Q: The target is B9 domain-containing protein 2 from Prostigmata: MAEIHVFGQIVGAGKFNTNGLFCKWNIVFGGGWNLIEGNVCGQTQVDYSAFEDQAFWCHPIDVHFATIGIQNWPKIIFEVWRQDFYGKSTLCSYSFCHIPSEPGFHEIKCFTWKPAGSREDQIASLFTGAGLRLSNSSTISENFERFRLQTESSGELNLELFIIFKNFEKFGIEIE

The starting nanobody, numbered sequentially along its chain, is: EVQLVESGGGLVQAGGSLRLSCVASGITYSLKSMAWYRQPPGNERDWVATIIGGGTKYADSVKGRFTVSRDNAKNTLYLQMNSLEPEDTATYYCWDNRRKIWGQGTLVTVSS

Folding the sequences together gives this model.
Amino acid sequence: MAEIHVFGQIVGAGKFNTNGLFCKWNIVFGGGWNLIEGNVCGQTQVDYSAFEDQAFWCHPIDVHFATIGIQNWPKIIFEVWRQDFYGKSTLCSYSFCHIPSEPGFHEIKCFTWKPAGSREDQIASLFTGAGLRLSNSSTISENFERFRLQTESSGELNLELFIIFKNFEKFGIEIE
Amino acid sequence: EVQLVESGGGLVQAGGSLRLSCVASGITYSLKSMAWYRQPPGNERDWVATIIGGGTKYADSVKGRFTVSRDNAKNTLYLQMNSLEPEDTATYYCWDNRRKIWGQGTLVTVSS
């Protein structure tokens, strides 16, 4: 059985117009994948940085999967939230990225976006309701791409991930 | 230009301990994302341990026996190796994940 370790951190966010950001994250994986160890979801602390267009979380990601193939590769889905001075939290934007398919260290920049107008509930329903769908990963990706075409882009997320493969040689993947 | 220089290797009896050092030179930076690899004689280079930010990860074969750490003031990455076994015999290499550079290696020999 092939295995992947995904560990590193959500370093932070940049190019937002606001302070008090935090990020919720969720790893979605399809059929043929099983979680061996670690958390597939979490939430960063709120960062009240003096640099209004940046947040620094250094939030750890440490997960271990087993798989029978390379189909339905895992993705991380993000929600960026803002907490104001009074403690009220407002959803700012969404993002996702594929878990890298090559072993070793990866610096990843994930673009975020927010819905134009009143579509926020519908997008949130797609992401929050998708938490139990291994089979929904391709549907989520397709809906993401169509929805991104209709929305404003927003800031970006910065990740550092180290990918470790075990027993992937039978699929023709080189291990470095 | 950044260079990595390993030291601390040598001959040790099984059950013993060694502490490897990897000194980064050339420019001042934090050893933020670093790794240790090893190459046993006649074999491929194997991953041993990685440190990213405040988190560490170890290969199953060394978990519980090896500890990676760093001292940013000295630009030095450490690998503390305890309860050494003959199978740990290898040339140990320091790796900078971001810059993708290797050190020259330091030989560790564990006798039975």

A: All structures and outcomes here are computed predictions rather than measurements.

Q: In the binder, CDR2's Ile52 rests against target Phe7, Gly8, Gln9 and Phe105, and CDR3's Asn97 against Phe105. Statement: p.Ile52Met with p.Asn97Ile would impair recognition of the target. True?

A: True, predicted recognition is badly impaired. The mutant has no reliable placement on the target, and neither change can be blamed individually.

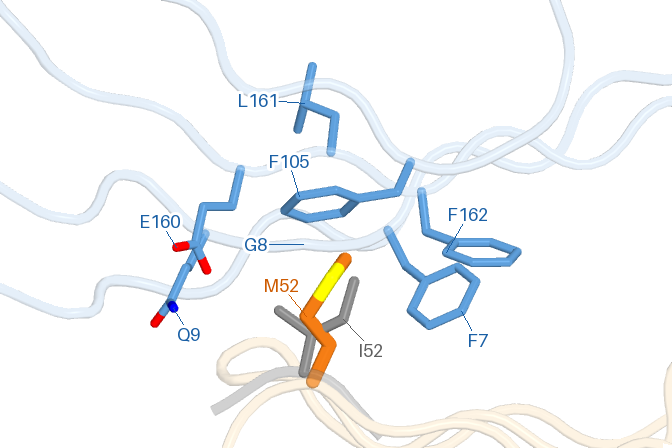
The p.Ile52Met change near target Phe7, Gly8, Gln9 and Phe105, with the old side chain gray, the new one orange and target residues blue. Each close-up shows one of several predicted models, with close polar atoms joined by dashes; a bond that most other predictions lack is treated as absent in the text.

Q: Binder Gly53, in CDR2, grazes target Gln9. Will the target be bound less tightly after p.Gly53Ile?

A: Yes, far less tightly, the prediction says, with no dependable binding arrangement. A branched side chain may not fit, or the loop may need glycine's flexibility.

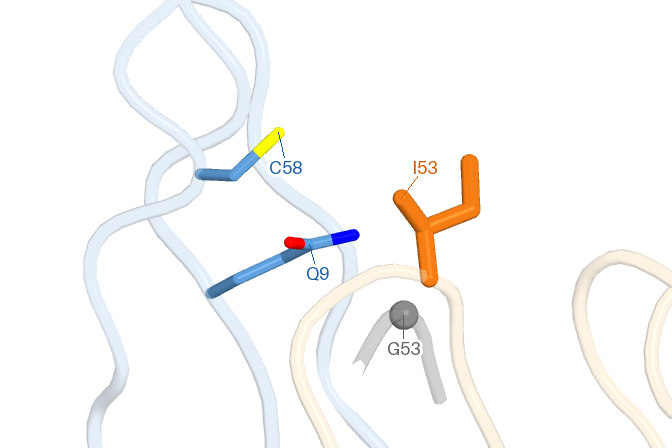
The p.Gly53Ile change with target Gln9 and Cys58.

Q: Binder Arg98, in CDR3, lies against target Phe105 and forms a salt bridge with Glu107. Verdict on p.Arg98Lys plus p.Gly53Leu, at the glycine beside target Gln9?

A: Predicted to be strongly detrimental, again without a trustworthy placement. Bulk at position 53 is a shared suspect, though this pair cannot isolate it.

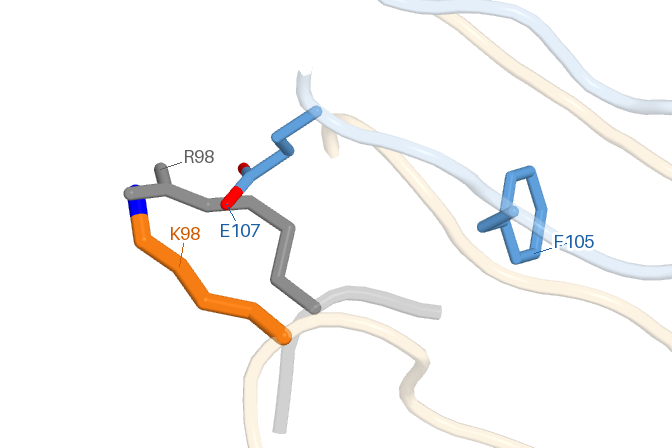
The p.Arg98Lys change with target Phe105 and Glu107.

Q: Binder Asn97 touches target Phe105. Which better describes the p.Asn97Leu mutant: a stronger binder than the starting design, or a weaker one?

A: A much stronger predicted binder, and it becomes the current lead. Leucine reaches both target Phe105 and Phe162, and its nonpolar side chain probably suits those rings better than a polar amide.

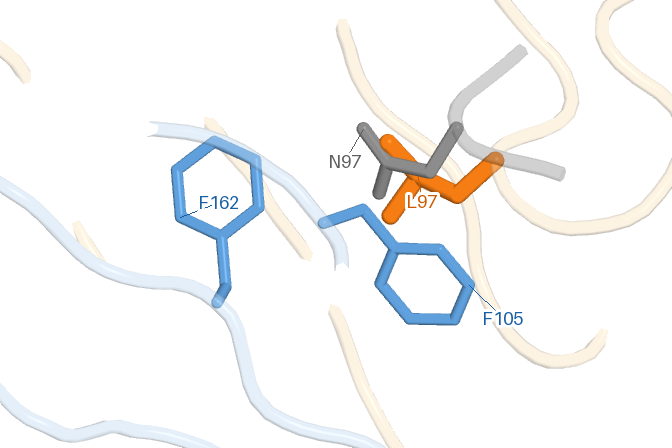
The p.Asn97Leu change with target Phe105 and Phe162.

Q: Binder Lys57, in CDR2, contacts target Phe7 and Ile164 and pairs with Asp62. Statement: p.Lys57Arg would impair recognition. True?

A: True, a large impairment is predicted. Arginine keeps Phe7 and the salt bridge and adds a hydrogen bond to target His5, but loses Ile164. Its broader tip may fit poorly, although the contacts hardly explain so large a drop.

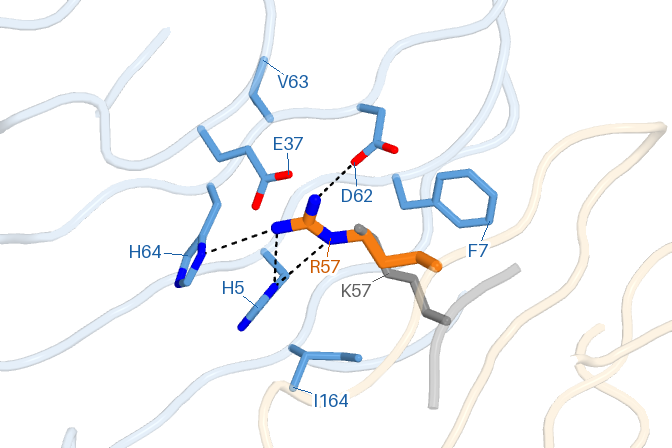
The p.Lys57Arg change with target His5, Phe7, Asp62 and Ile164.

Q: In CDR2, binder Ile52 touches target Phe7, Gly8, Gln9 and Phe105, while Gly55 only brushes Phe7. Will binding be less tight after p.Ile52Leu with p.Gly55Arg?

A: No, it is predicted to be tighter, and both changes join Leu97 in the current lead. Leu52 retains only target Phe105, while Arg55 lies against Phe7 and Pro60 and hydrogen-bonds to the Gly8 backbone. Binder Ser33 loses target Phe105 and Glu160, and binder Lys57 loses Ile164. Arginine's reach may outweigh these losses, but the credit belongs to the pair.

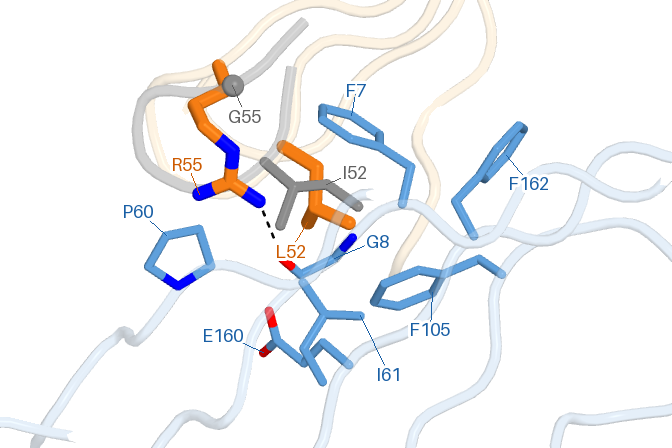
The p.Ile52Leu and p.Gly55Arg changes with target Phe7, Gly8, Pro60 and Phe105.

Q: Binder Arg98 now touches target Phe105 and forms salt bridges with both Glu107 and Glu160. Verdict on p.Arg98Val?

A: Highly detrimental in the prediction. Valine keeps Phe105, and binder Leu52 picks up target Phe7, but both salt bridges vanish. The acidic pair probably needs a positive partner.

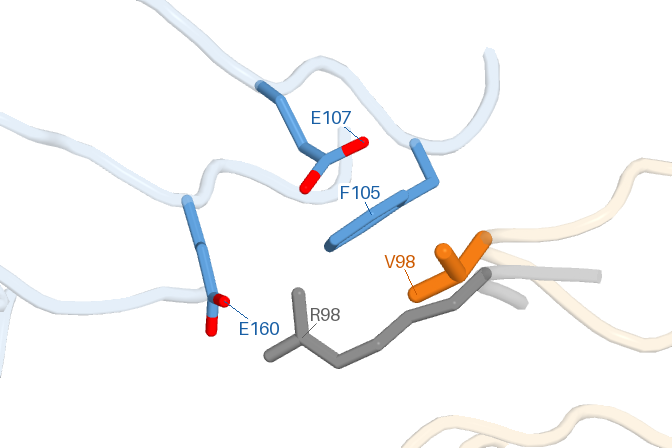
The p.Arg98Val change with target Phe105, Glu107 and Glu160.

Q: Binder Ser33, in CDR1, now has no stable contact, while Arg98 meets target Phe105 and both glutamates. Is the p.Ser33Asn, p.Arg98Lys mutant stronger or weaker than the current lead?

A: Neither; it is expected to bind about equally, so the lead stays. Asn33 makes no lasting contact, and Lys98 keeps target Phe105 and Glu160 while losing Glu107. A positive charge with one salt bridge may suffice.

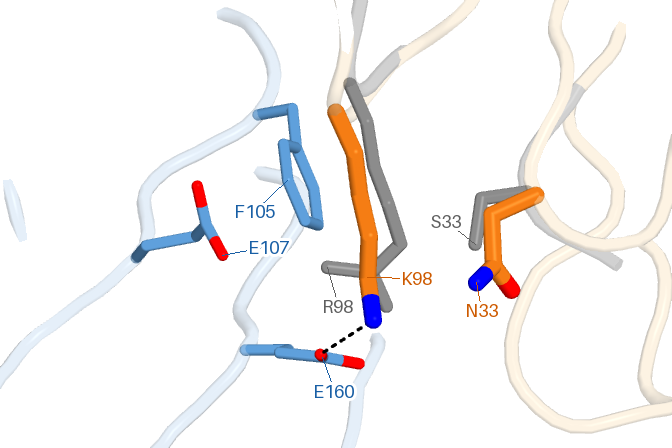
The p.Arg98Lys and p.Ser33Asn changes with target Phe105, Glu107 and Glu160.

Q: Binder Leu97 contacts target Phe105 and Phe162. Statement: reverting it with p.Leu97Asn would impair recognition. True?

A: True, predicted recognition suffers. Asparagine still touches both rings, and binder Leu52 gains target Gly8, so the difference probably lies in the cost of burying a polar group.

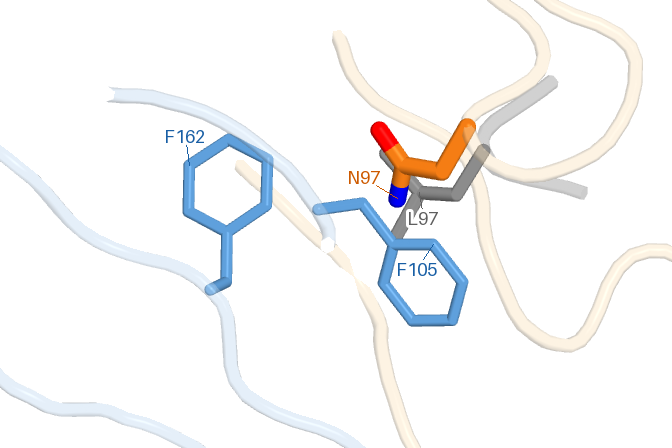
The p.Leu97Asn change with target Phe105 and Phe162.

Q: Binder Lys32, in CDR1, makes no consistent contact. Will binding be less tight if p.Lys32Tyr accompanies p.Leu97Asn at those two target rings?

A: Yes, less tight by prediction. Tyr32 hydrogen-bonds to target Gln9 and Asn97 touches both rings, but the new bond apparently does not make up for losing leucine.

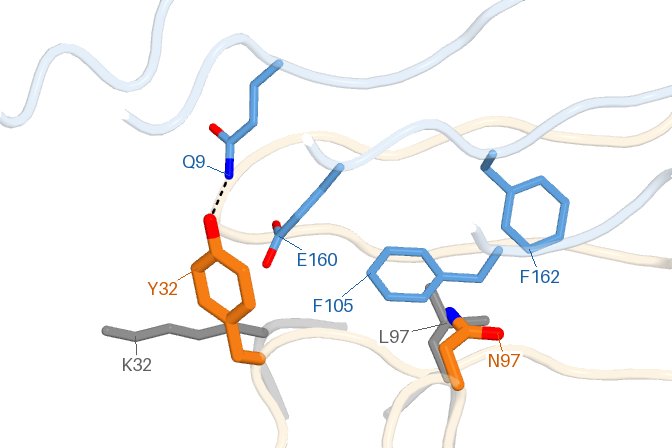
The p.Leu97Asn and p.Lys32Tyr changes with target Gln9, Phe105 and Phe162.

Q: Binder Gly54, in CDR2, has no regular partner, whereas Arg98 has target Phe105, Glu107 and Glu160. Verdict on p.Gly54Glu with p.Arg98Lys?

A: Predicted to be roughly neutral, and neither is kept. Glu54 finds no partner, Lys98 again holds Phe105 and Glu160, and binder Leu52 gains target Phe7. With lysine tolerated twice, the earlier p.Gly53Leu looks more suspect.

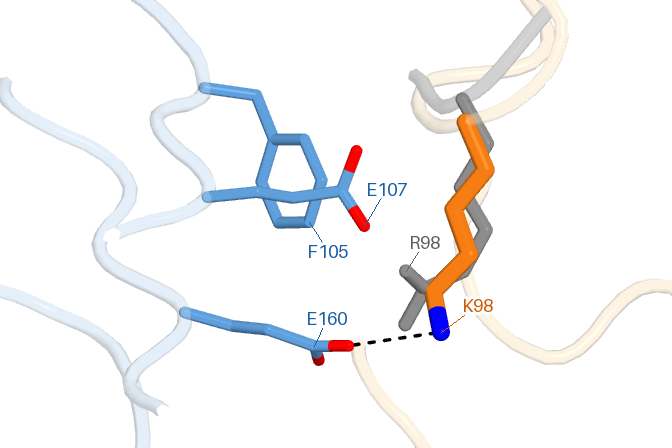
The p.Arg98Lys change with target Phe105, Glu107 and Glu160.

Q: In CDR2, binder Thr50 touches target Phe162, and Arg55 engages Phe7, Pro60 and the Gly8 backbone. Does p.Thr50Phe with p.Arg55Phe give a stronger or weaker binder?

A: A far weaker predicted binder, with no credible docked arrangement. A ring at 50 could crowd the interface, and one at 55 cannot donate arginine's hydrogen bond; either or both could be responsible.

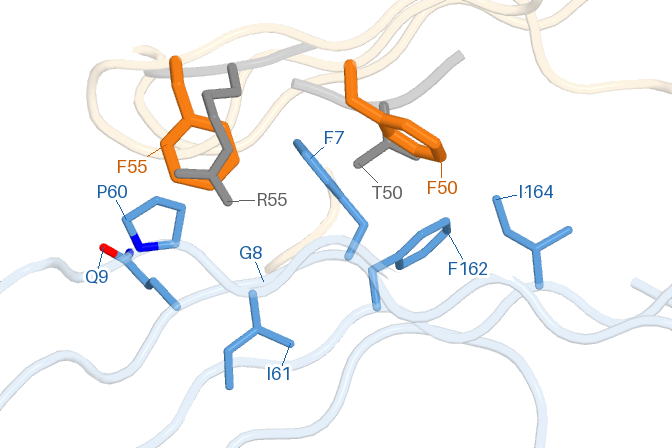
The p.Arg55Phe and p.Thr50Phe changes with target Phe7, Gly8, Pro60 and Phe162.

Q: Binder Leu52 sits against target Phe105. Statement: p.Leu52Thr would impair recognition. True?

A: True, and severely, as modelled. The binder shifts, and Thr52 meets target Phe7 and Phe162 instead. Binder Tyr37 gains target Ile175 and binder Lys57 gains His5, but the salt bridge from framework Asp60 to target Lys166 breaks. Threonine may be too short and polar to hold Phe105.

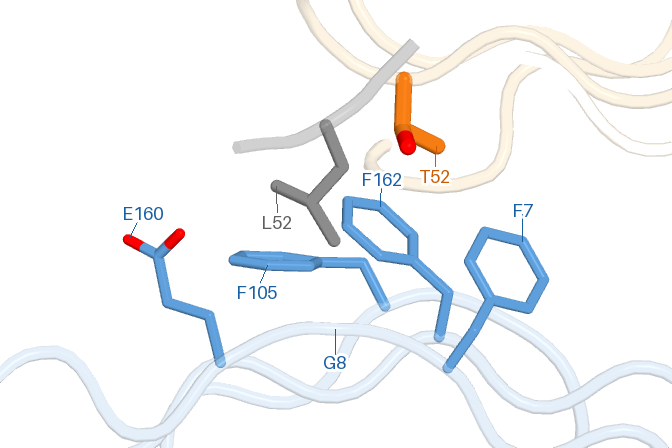
The p.Leu52Thr change with target Phe7, Phe105 and Phe162.

Q: Will binding be less tight after p.Leu52Val, at that same contact with target Phe105?

A: Yes, it is computed to be much less tight. Valine trades Phe105 for target Phe7, and binder Lys57 again gains target His5. Since valine is nonpolar, insufficient reach is the likelier common problem.

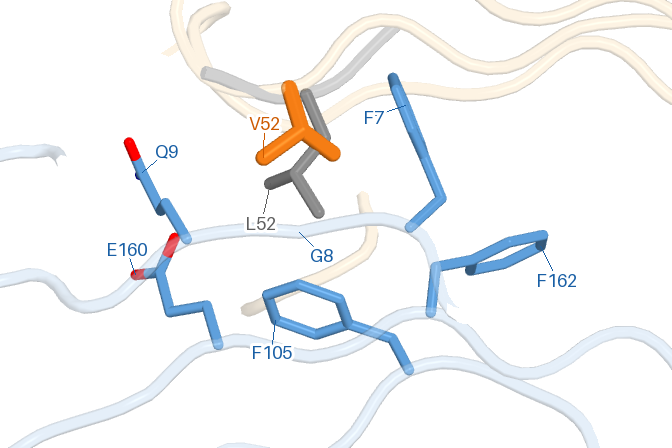
The p.Leu52Val change with target Phe7 and Phe105.

Q: Binder Tyr29, in CDR1, has no persistent target contact. Verdict on p.Tyr29Ser?

A: Essentially neutral in the prediction, so the current lead stands. Serine makes no contact either, which suggests this position lies outside the interface.

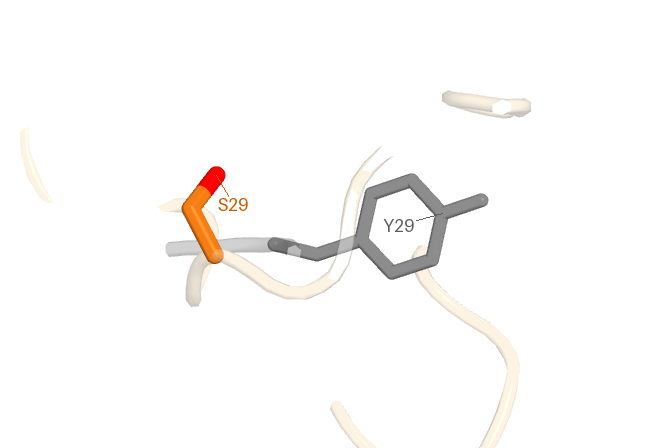
The p.Tyr29Ser change, with no target residue near enough to draw.

Q: Binder Leu97 lies against target Phe105 and Phe162. Is the p.Leu97Tyr mutant stronger or weaker than the current lead?

A: Much weaker, according to the prediction. Tyrosine touches both rings and binder Leu52 gains target Phe7 and Gly8, but binder Arg98 loses its bridge to target Glu107. The bulky ring may disturb the local fit.

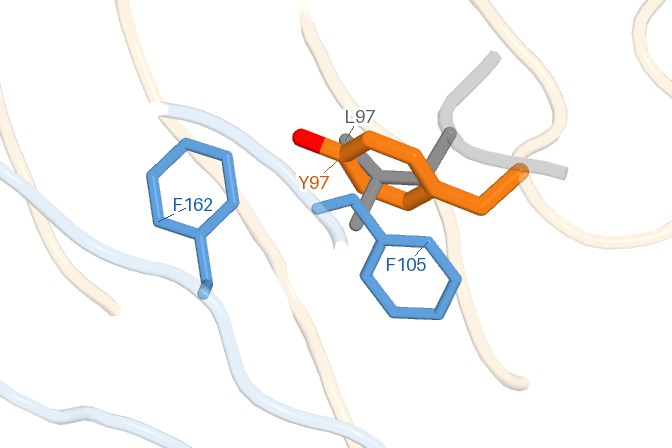
The p.Leu97Tyr change with target Phe105 and Phe162.

Q: Statement: p.Leu97His, against those same target phenylalanines, would impair recognition. True?

A: True, predicted recognition falls sharply. Histidine keeps both contacts and binder Leu52 gains target Phe7, but the bridge to target Glu107 goes again. The Lys98 mutants tolerate that loss, so a rigid, polar ring fitting poorly seems a better explanation.

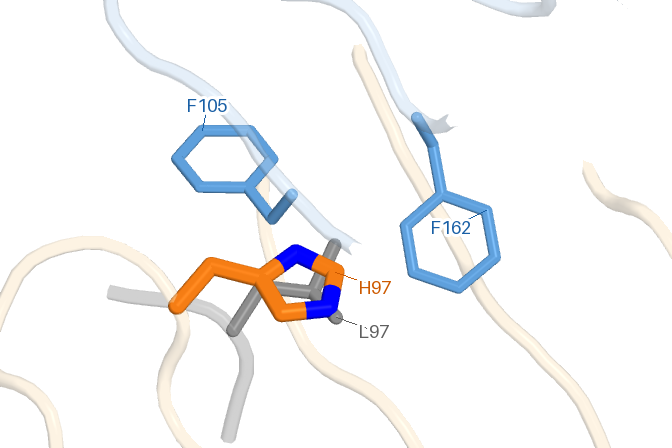
The p.Leu97His change with target Phe105 and Phe162.

Q: Binder Leu52 touches target Phe105, and Arg55 engages Phe7, Pro60 and Gly8. Will binding be less tight after p.Leu52Phe with p.Arg55Gln?

A: Yes, far less tight in the model. Phe52 spreads across target Phe7, Gly8, Phe105, Glu160, Leu161 and Phe162, while Gln55 merely skims Gly8, Pro60 and Asp62. Crowding at 52, loss of arginine's grip, or both may be responsible.

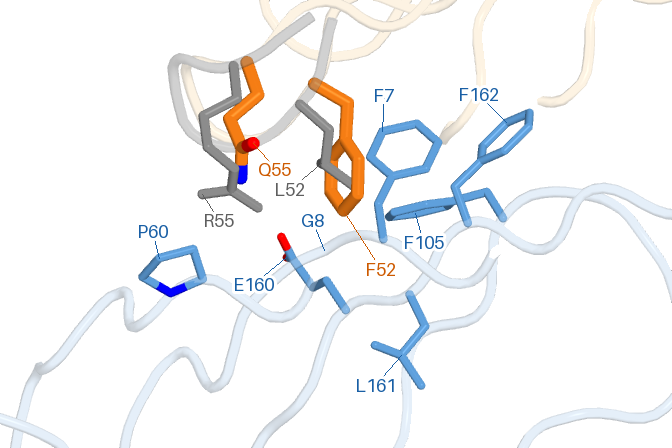
The p.Leu52Phe and p.Arg55Gln changes with target Phe7, Gly8, Pro60, Phe105 and Phe162.

Q: Which design comes out best overall?

A: The current lead, carrying p.Ile52Leu, p.Gly55Arg and p.Asn97Leu. Its interface is modelled with confidence, and its predicted binding far exceeds the start's.

Its sequence is: EVQLVESGGGLVQAGGSLRLSCVASGITYSLKSMAWYRQPPGNERDWVATILGGRTKYADSVKGRFTVSRDNAKNTLYLQMNSLEPEDTATYYCWDLRRKIWGQGTLVTVSS

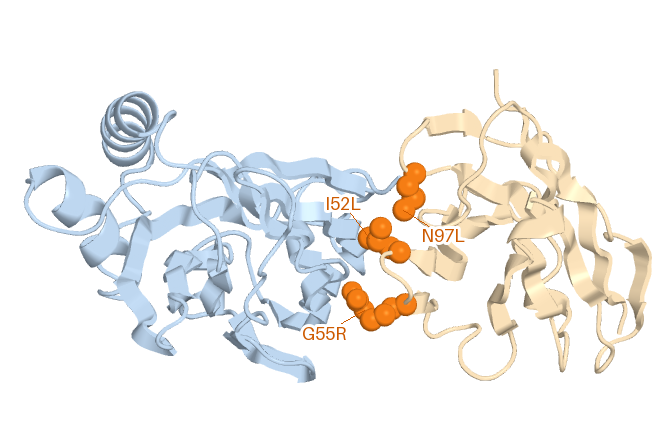
The final complex, with the target pale blue, the binder pale orange and side chains that differ from the start as orange spheres.

Q: What does this target want from a binder?

A: The predictions favor medium-sized nonpolar side chains against the aromatic face of its strands: binder Leu97 on target Phe105 and Phe162, and binder Leu52 on Phe105. Binder Trp47 and Thr50 also cover target Phe162, with Trp47 reaching Ile164.

Around that core, they favor long or charged side chains. Binder Arg55, gained together with Leu52, reaches target Phe7, Pro60 and the Gly8 backbone. Binder Lys57 pairs with target Asp62, and binder Asp60 with target Lys166. Binder position 98 appears to need a positive charge facing target Glu107 and Glu160, from arginine or probably lysine.

They disfavor shorter side chains at binder position 52, bulk at 53, arginine at 57, valine at 98, and polar residues or polar rings at 97. Extra contacts alone are a poor guide, since several mutants gain them and are still predicted to bind more weakly.